# Fitting an antibody to a SUI1 domain

A protein surface that mixes charged side chains, nonpolar patches and exposed backbone poses a chemical problem: a binder must cover it while making up for the water it strips from polar groups. Here that surface belongs to a SUI1 domain-containing protein, and the binder is an antibody Fv.

Target: MPPQQQTAYLHRESGGRGGKVVSVVKNLILTEEDMKALAKKLKQECGTGGTVKDGMIEIQGEHRQRMAEVLRKLGYKVKIAGG

Starting design: VH: EVQLVESGGGLVQPGGSLRLSCAASGFTFSDSLMNWVRQAPGKGLEWVGEIEPKILGGTTHYAESVKGRFTISRDDSKNSLYLQMNSLKTEDTAVYYCARKYWSDDDDDNDEEKSFPWGQGTTVTVSS VL: DIVMTQTPLSLSVTPGQPASISCKSSQSLDIFDGKSFLNWVLQKPGQSPQRLIYEGSKRASGVPDRFSGSGSGTDFTLKISRVEAEDVGVYYCMQTDYGFTFGQGTKLEIK

Backbone model:
Amino acid sequence: MPPQQQTAYLHRESGGRGGKVVSVVKNLILTEEDMKALAKKLKQECGTGGTVKDGMIEIQGEHRQRMAEVLRKLGYKVKIAGG
Amino acid sequence: EVQLVESGGGLVQPGGSLRLSCAASGFTFSDSLMNWVRQAPGKGLEWVGEIEPKILGGTTHYAESVKGRFTISRDDSKNSLYLQMNSLKTEDTAVYYCARKYWSDDDDDNDEEKSFPWGQGTTVTVSS
Amino acid sequence: DIVMTQTPLSLSVTPGQPASISCKSSQSLDIFDGKSFLNWVLQKPGQSPQRLIYEGSKRASGVPDRFSGSGSGTDFTLKISRVEAEDVGVYYCMQTDYGFTFGQGTKLEIK
């Protein structure tokens, strides 16, 4: 599905991951290849490690603002749970 | 108009169980993160837990004080949020509220129309 | 976990005078575009809590413009430009980044 037809949901997770903050992108409708490519771009832009897991992209640390910027530039709508 | 109505509170002995309900209307419940918050008599507000929408995995998160004893669930077809409370303790005595967390996005429409109602709550008393 | 610390814990204010409440978080609550995961909640005597301010500085529907929120990062302030009798109650700051975490509350009274 093209980025312009998708909404990327950004969420913070913690506690059960060694107590460290993880920034997660959910609700992506991408092929495995496109998912891996997006994860690589997000890791590069955030300067950190990350993984693709269960159709989600996890980036180590607090990077939701930077990730939102990257995703918007690619054409995604972005939602952050925080209100 | 957004409304949240809690029910199911009552008097229960320590070690007992109780199930609370929250009926929601006036918003897209299936797309919302939903929370339980409580307030013990004479005390401040305390978060109990959160459940994500099913489209995002339906993941639950709990305050440490209730983890392993309380379970949050939702029924999107009934616009209802639930709190199953097991192994109740006297310190669980409180008024329980359900609360909605909205999505903050980069579209600015509807910011002025965001309603944040809290219901009247439902009272749980855990006492011998 | 995010810790929220309010000061002062109680205020006694002459009607018509301003009031100011400070809230400090243990982590930055910034989102983007000047928005923050910070809310202010008022609980009037005998009532359920109500949100006054969301996203750091935006007033919830129906909240008078004498209430204003400001701040960013870890430091936030709620101001009431002219306190009225109906403003009596307990004010909480609340973060909404991960779950909800509340400050200790600030009790506002009229003197």

All structures and changes in binding described here are computed, not measured. Each variant is compared with the baseline, the best design so far. Antibody residues are marked heavy or light, and unmarked residues are the target's. Numbering is sequential along each chain.

## Light Phe37Tyr

Light Phe37, in CDR-L1, rests against Ile80, Ala81 and Gly82. Does the tyrosine variant retain less affinity than the baseline?

Prediction: No, it retains about the same.

Tyrosine keeps those contacts and hydrogen-bonds to Arg64, but packing lost elsewhere may offset the gain. The baseline stays.

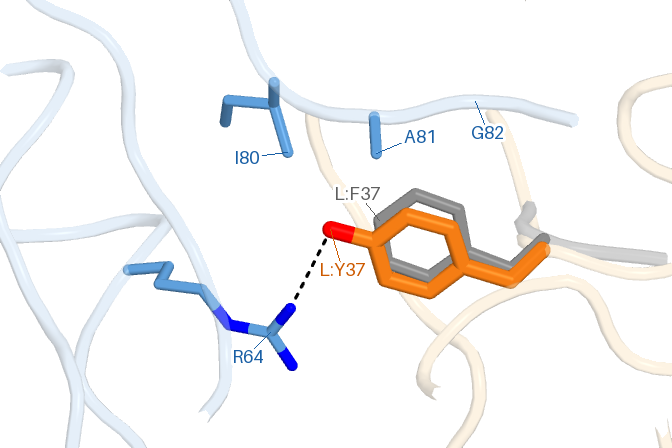
Light Phe37Tyr, with the old side chain gray, the new one orange, and target Arg64, Ile80, Ala81 and Gly82 blue. In every panel, a dashed line is a polar contact in that particular model; the text goes by what most predictions agree on, which may be fewer bonds.

## Light Thr96Asp

In CDR-L3, light Thr96 hydrogen-bonds to the Gly82 backbone and touches Gly83. Is the aspartate variant predicted to bind more strongly?

Prediction: No, it appears comparable.

Aspartate only grazes Gly82. Light Asp97 gains backbone hydrogen bonds while heavy Tyr102 loses its bond to Gly83, possibly an even trade. Threonine stays.

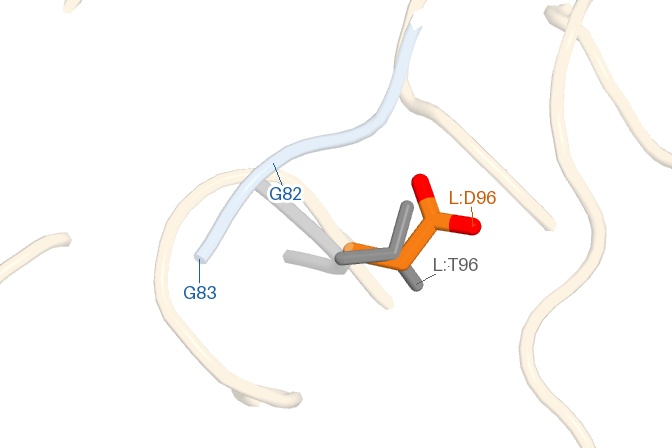
Light Thr96Asp beside target Gly82 and Gly83.

## Heavy Trp103Phe and Asp106Tyr

In CDR-H3, heavy Trp103 lies against Tyr9, Lys79, Ile80 and Ala81, and heavy Asp106 forms a salt bridge with Arg72. How do phenylalanine and tyrosine in their places affect binding?

Prediction: Positive. Both mutations enter the baseline.

Phenylalanine keeps tryptophan's partners and adds His11. Tyrosine covers Ala68, Arg72 and Val78 and pairs with the Val78 backbone, while heavy Asp107 takes over the salt bridge. Broader packing probably helps, though neither mutation can be credited alone.

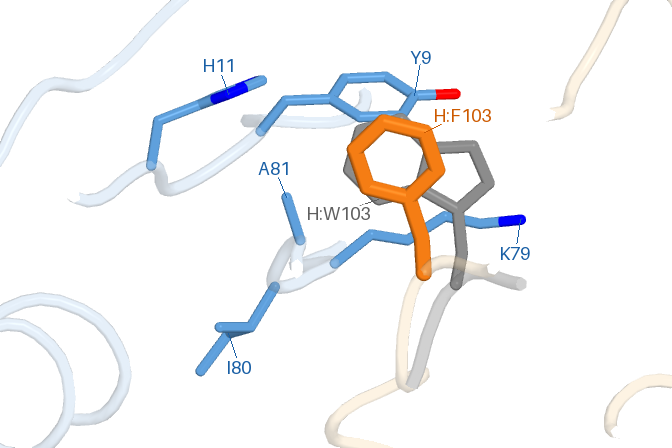
Heavy Trp103Phe among target Tyr9, His11, Lys79, Ile80 and Ala81.

## Light Asp97Tyr

Light Asp97, in CDR-L3, forms salt bridges with Arg12 and Arg64, close to the like-charged Glu62. Does the tyrosine variant retain less affinity?

Prediction: Yes, it retains less and is dropped.

Tyrosine contacts Glu62 and Arg64, with a backbone hydrogen bond to the latter, but forms no salt bridges. Pairing with the arginines seems to outweigh any repulsion from Glu62.

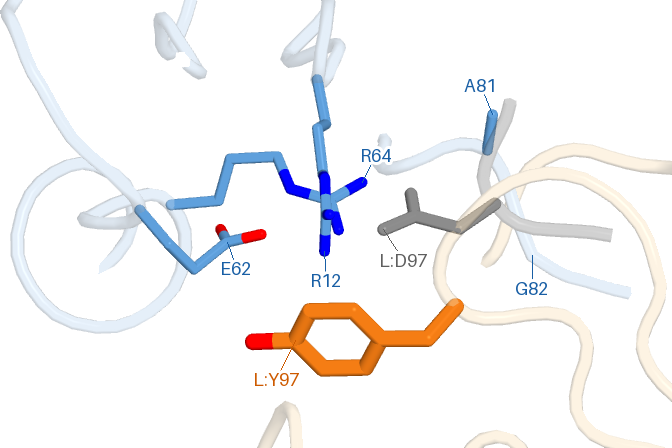
Light Asp97Tyr near target Arg12, Glu62 and Arg64.

## Heavy Leu56Thr

Heavy Leu56, in CDR-H2, touches Tyr9 and Asn27. Is the threonine variant predicted to bind more strongly?

Prediction: Yes, it appears to bind far more strongly, and it becomes the baseline.

Threonine nestles against Tyr9, His11 and Lys26, while heavy Glu52 gains packing with His11 and heavy Ile55 with Asn27. A smaller, partly polar side chain may let the whole loop settle onto this fairly polar patch.

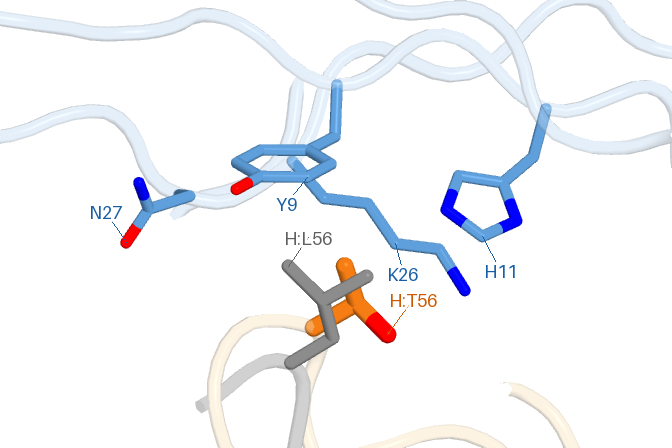
Heavy Leu56Thr with target Tyr9, His11, Lys26 and Asn27.

## Heavy Phe103Leu

Heavy Phe103 spans Tyr9, His11, Lys79, Ile80 and Ala81. What is the effect of leucine on binding?

Prediction: Negative. Phenylalanine stays.

Leucine loses His11 and Ile80. It is hydrophobic too, but probably lacks the ring's reach across these strands.

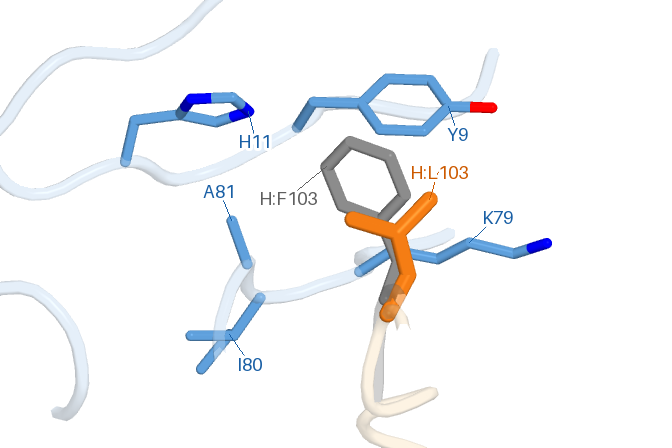
Heavy Phe103Leu beside target Tyr9, His11, Lys79, Ile80 and Ala81.

## Heavy Phe103Ile

Isoleucine, which branches nearer the backbone, replaces the same ring on the same patch. Does this variant retain less affinity?

Prediction: Yes, it retains less and is set aside.

His11 and Ile80 again lose contact with this position, and gains elsewhere apparently do not compensate. Both aliphatic replacements suggest a preference for a flat aromatic face.

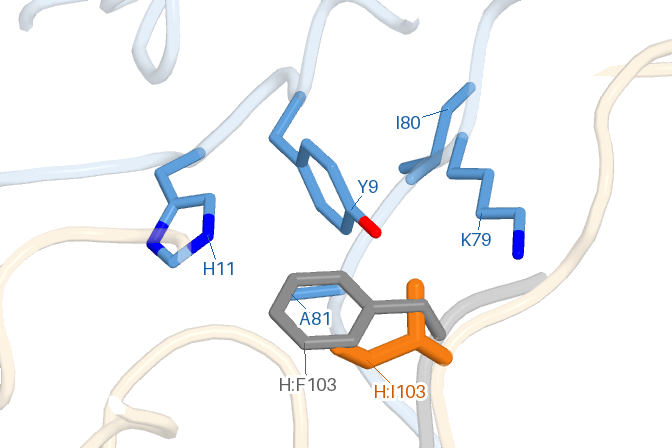
Heavy Phe103Ile with target Tyr9, His11, Lys79, Ile80 and Ala81.

## Heavy Thr56Ser and light Asp97Glu

Heavy Thr56 touches Tyr9, His11 and Lys26, and light Asp97 pairs with Arg12 and Arg64. Is a variant with serine and glutamate, respectively, predicted to bind more strongly?

Prediction: No, it appears to bind more weakly. Neither mutation is kept.

Serine holds only Lys26, whereas glutamate preserves the salt bridges. Losing threonine's methyl group is the likelier cause, but the paired mutations leave this unproven.

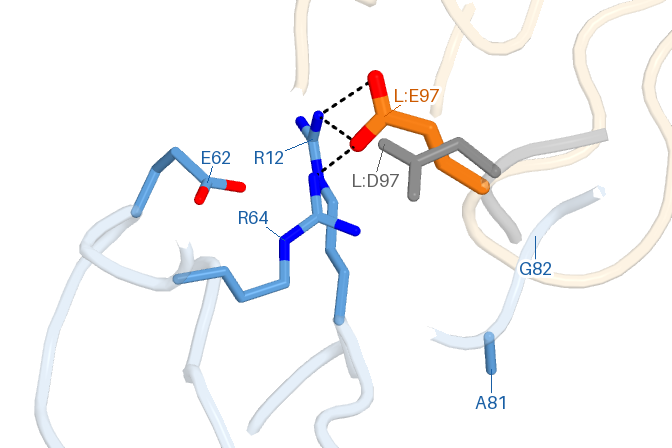
Light Asp97Glu near target Arg12, Glu62 and Arg64.

## Heavy Lys101Ser

Heavy Lys101, in CDR-H3, lies against Gly82 and Gly83. How does serine affect binding?

Prediction: Neutral. The baseline is unchanged.

Serine just brushes Gly83, so lysine's packing probably contributes little.

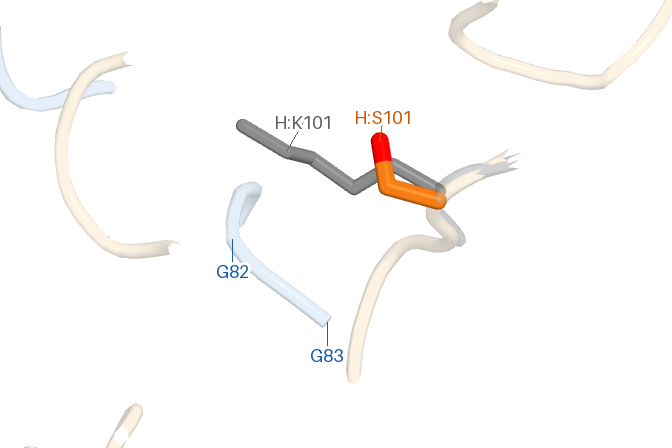
Heavy Lys101Ser beside target Gly82 and Gly83.

## Heavy Lys101Phe

Phenylalanine now replaces that lysine beside the target's terminal glycines. Does this variant retain less affinity?

Prediction: Yes, it retains less. Lysine stays.

The ring finds no lasting target contact, and the surrounding contacts shift, with heavy Phe103 losing His11. Since serine is tolerated, rigid bulk is a likelier problem than lost charge.

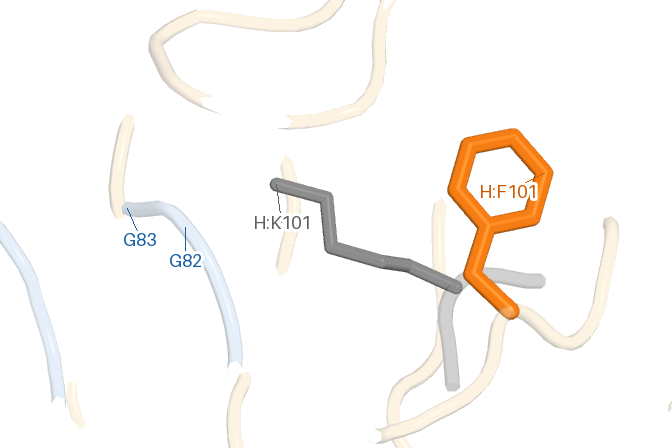
Heavy Lys101Phe with target Gly82 and Gly83.

## Heavy Glu52Thr

Heavy Glu52, in CDR-H2, touches His11 and forms a salt bridge with Lys26, near the like-charged Glu13. Is the threonine variant predicted to bind more strongly?

Prediction: No, it appears to bind more weakly and is dropped.

Short, neutral threonine scarcely reaches His11 and gives up the Lys26 bridge. That loss seems to outweigh new polar contacts in CDR-H3.

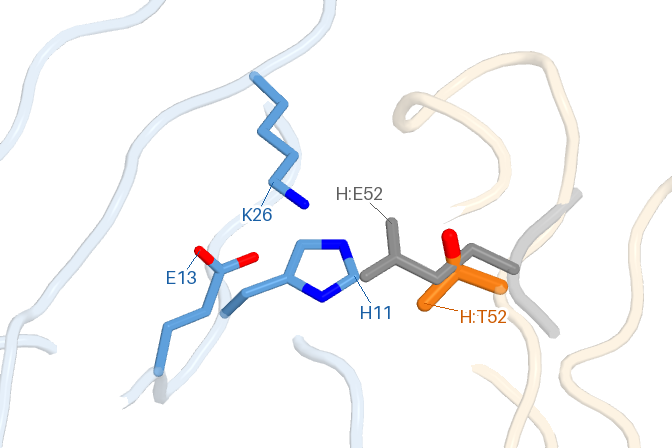
Heavy Glu52Thr near target His11, Glu13 and Lys26.

## Heavy Ile55Glu and Asp107Tyr

Heavy Ile55, in CDR-H2, leans on Tyr9 and Asn27, while heavy Asp107, in CDR-H3, pairs with Arg72. How do glutamate and tyrosine in their places affect binding?

Prediction: Negative. The baseline stands.

Both new side chains make only glancing contact with those partners. Lost packing, the lost salt bridge or both could be responsible.

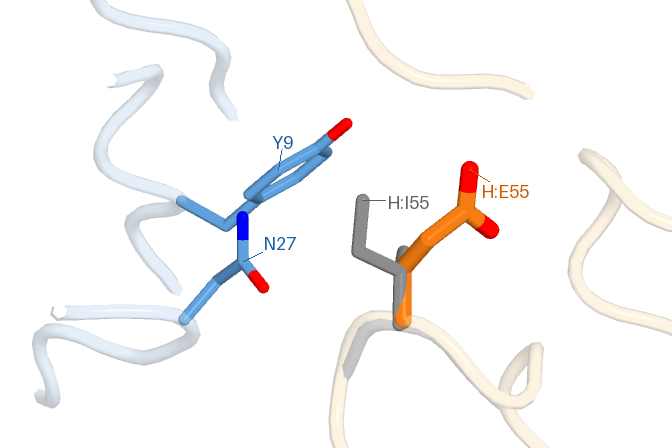
Heavy Ile55Glu beside target Tyr9 and Asn27.

## Heavy Tyr106Trp

Heavy Tyr106 covers Ala68, Arg72 and Val78 and bonds to the Val78 backbone. Does the tryptophan variant retain less affinity?

Prediction: No, it retains about the same. Tyrosine stays.

Tryptophan keeps the helix residues Ala68 and Arg72 but releases Val78, while heavy Asp105 gains Lys79. Covering the helix may be what matters, and either ring does so.

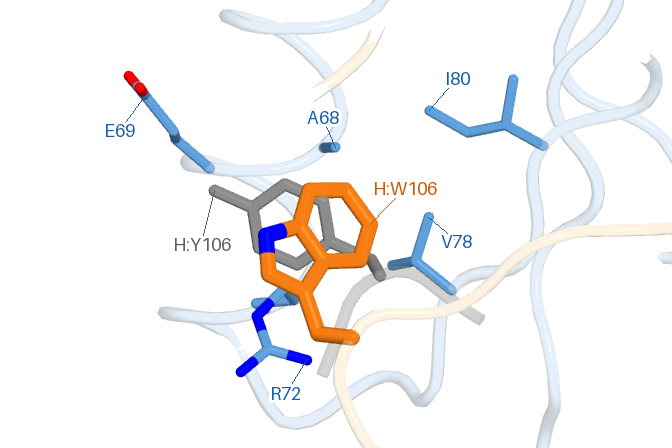
Heavy Tyr106Trp near target Ala68, Arg72 and Val78.

## Heavy Ser104Ile

Heavy Ser104, in CDR-H3, hydrogen-bonds to Ile80, backbone to backbone. Is the isoleucine variant predicted to bind more strongly?

Prediction: Yes, it appears to bind more strongly and becomes the baseline.

Isoleucine preserves that bond and reaches Gly83. The light chain gains packing with Arg64, Ile80 and Gly82, though it loses Ala81. The larger nonpolar side chain may fill space where both chains meet the target.

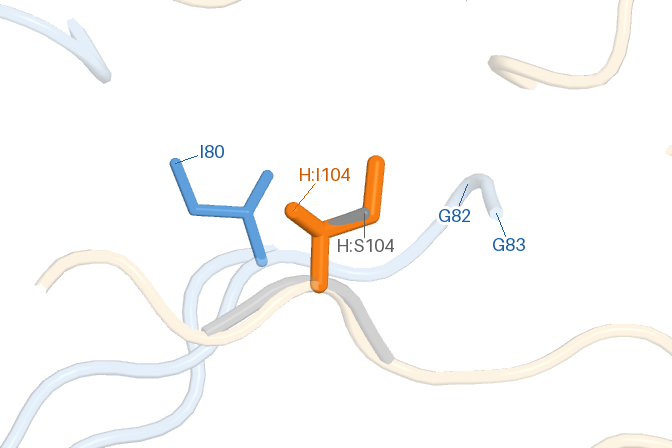
Heavy Ser104Ile with target Ile80, Gly82 and Gly83.

## Heavy Tyr102Pro

Heavy Tyr102, in CDR-H3, rests on Gly83 and forms backbone hydrogen bonds with it and Gly82. What is the effect of proline on binding?

Prediction: Negative. Tyrosine stays.

Proline hardly contacts either glycine. It lacks an amide hydrogen and restricts the backbone, which probably disrupts the pairing.

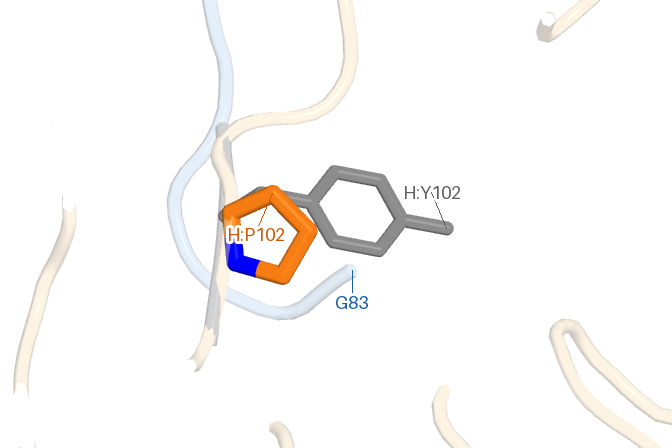
Heavy Tyr102Pro beside target Gly83.

## What this target wants

The best design carries heavy Leu56Thr, Trp103Phe, Ser104Ile and Asp106Tyr. It is predicted to bind far more strongly than the start, and its interface is modelled with confidence.

Final design: VH: EVQLVESGGGLVQPGGSLRLSCAASGFTFSDSLMNWVRQAPGKGLEWVGEIEPKITGGTTHYAESVKGRFTISRDDSKNSLYLQMNSLKTEDTAVYYCARKYFIDYDDDNDEEKSFPWGQGTTVTVSS VL: DIVMTQTPLSLSVTPGQPASISCKSSQSLDIFDGKSFLNWVLQKPGQSPQRLIYEGSKRASGVPDRFSGSGSGTDFTLKISRVEAEDVGVYYCMQTDYGFTFGQGTKLEIK

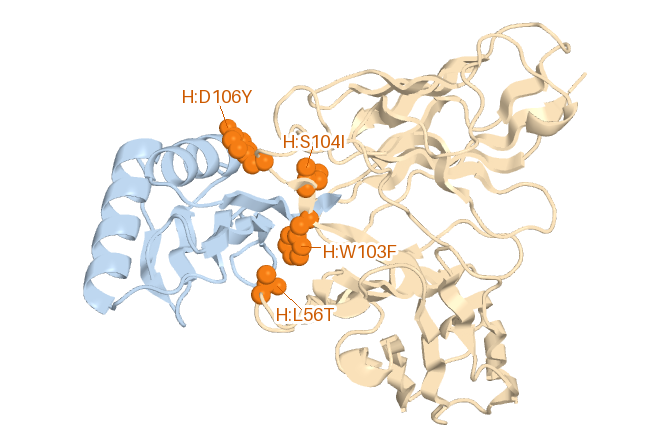
The final complex, with the target pale blue, the binder pale orange and side chains that differ from the start as orange spheres.

The predictions favor a CDR-H3 that pairs its backbone with the target's last strand, from Val78 to Gly83, through heavy positions 102, 104 and 106. Its preferred side chains are phenylalanine at heavy 103, nonpolar isoleucine at heavy 104 and a large aromatic at heavy 106. In CDR-H2, compact threonine at heavy 56 gives the largest predicted gain.

Acidic side chains are favored opposite the target's positive charges: heavy Glu52 at Lys26, light Asp97 at Arg12 and Arg64 and, less certainly, heavy Asp107 at Arg72. The predictions argue against removing those charges, and against phenylalanine at heavy 101, proline at heavy 102 or an aliphatic side chain at heavy 103.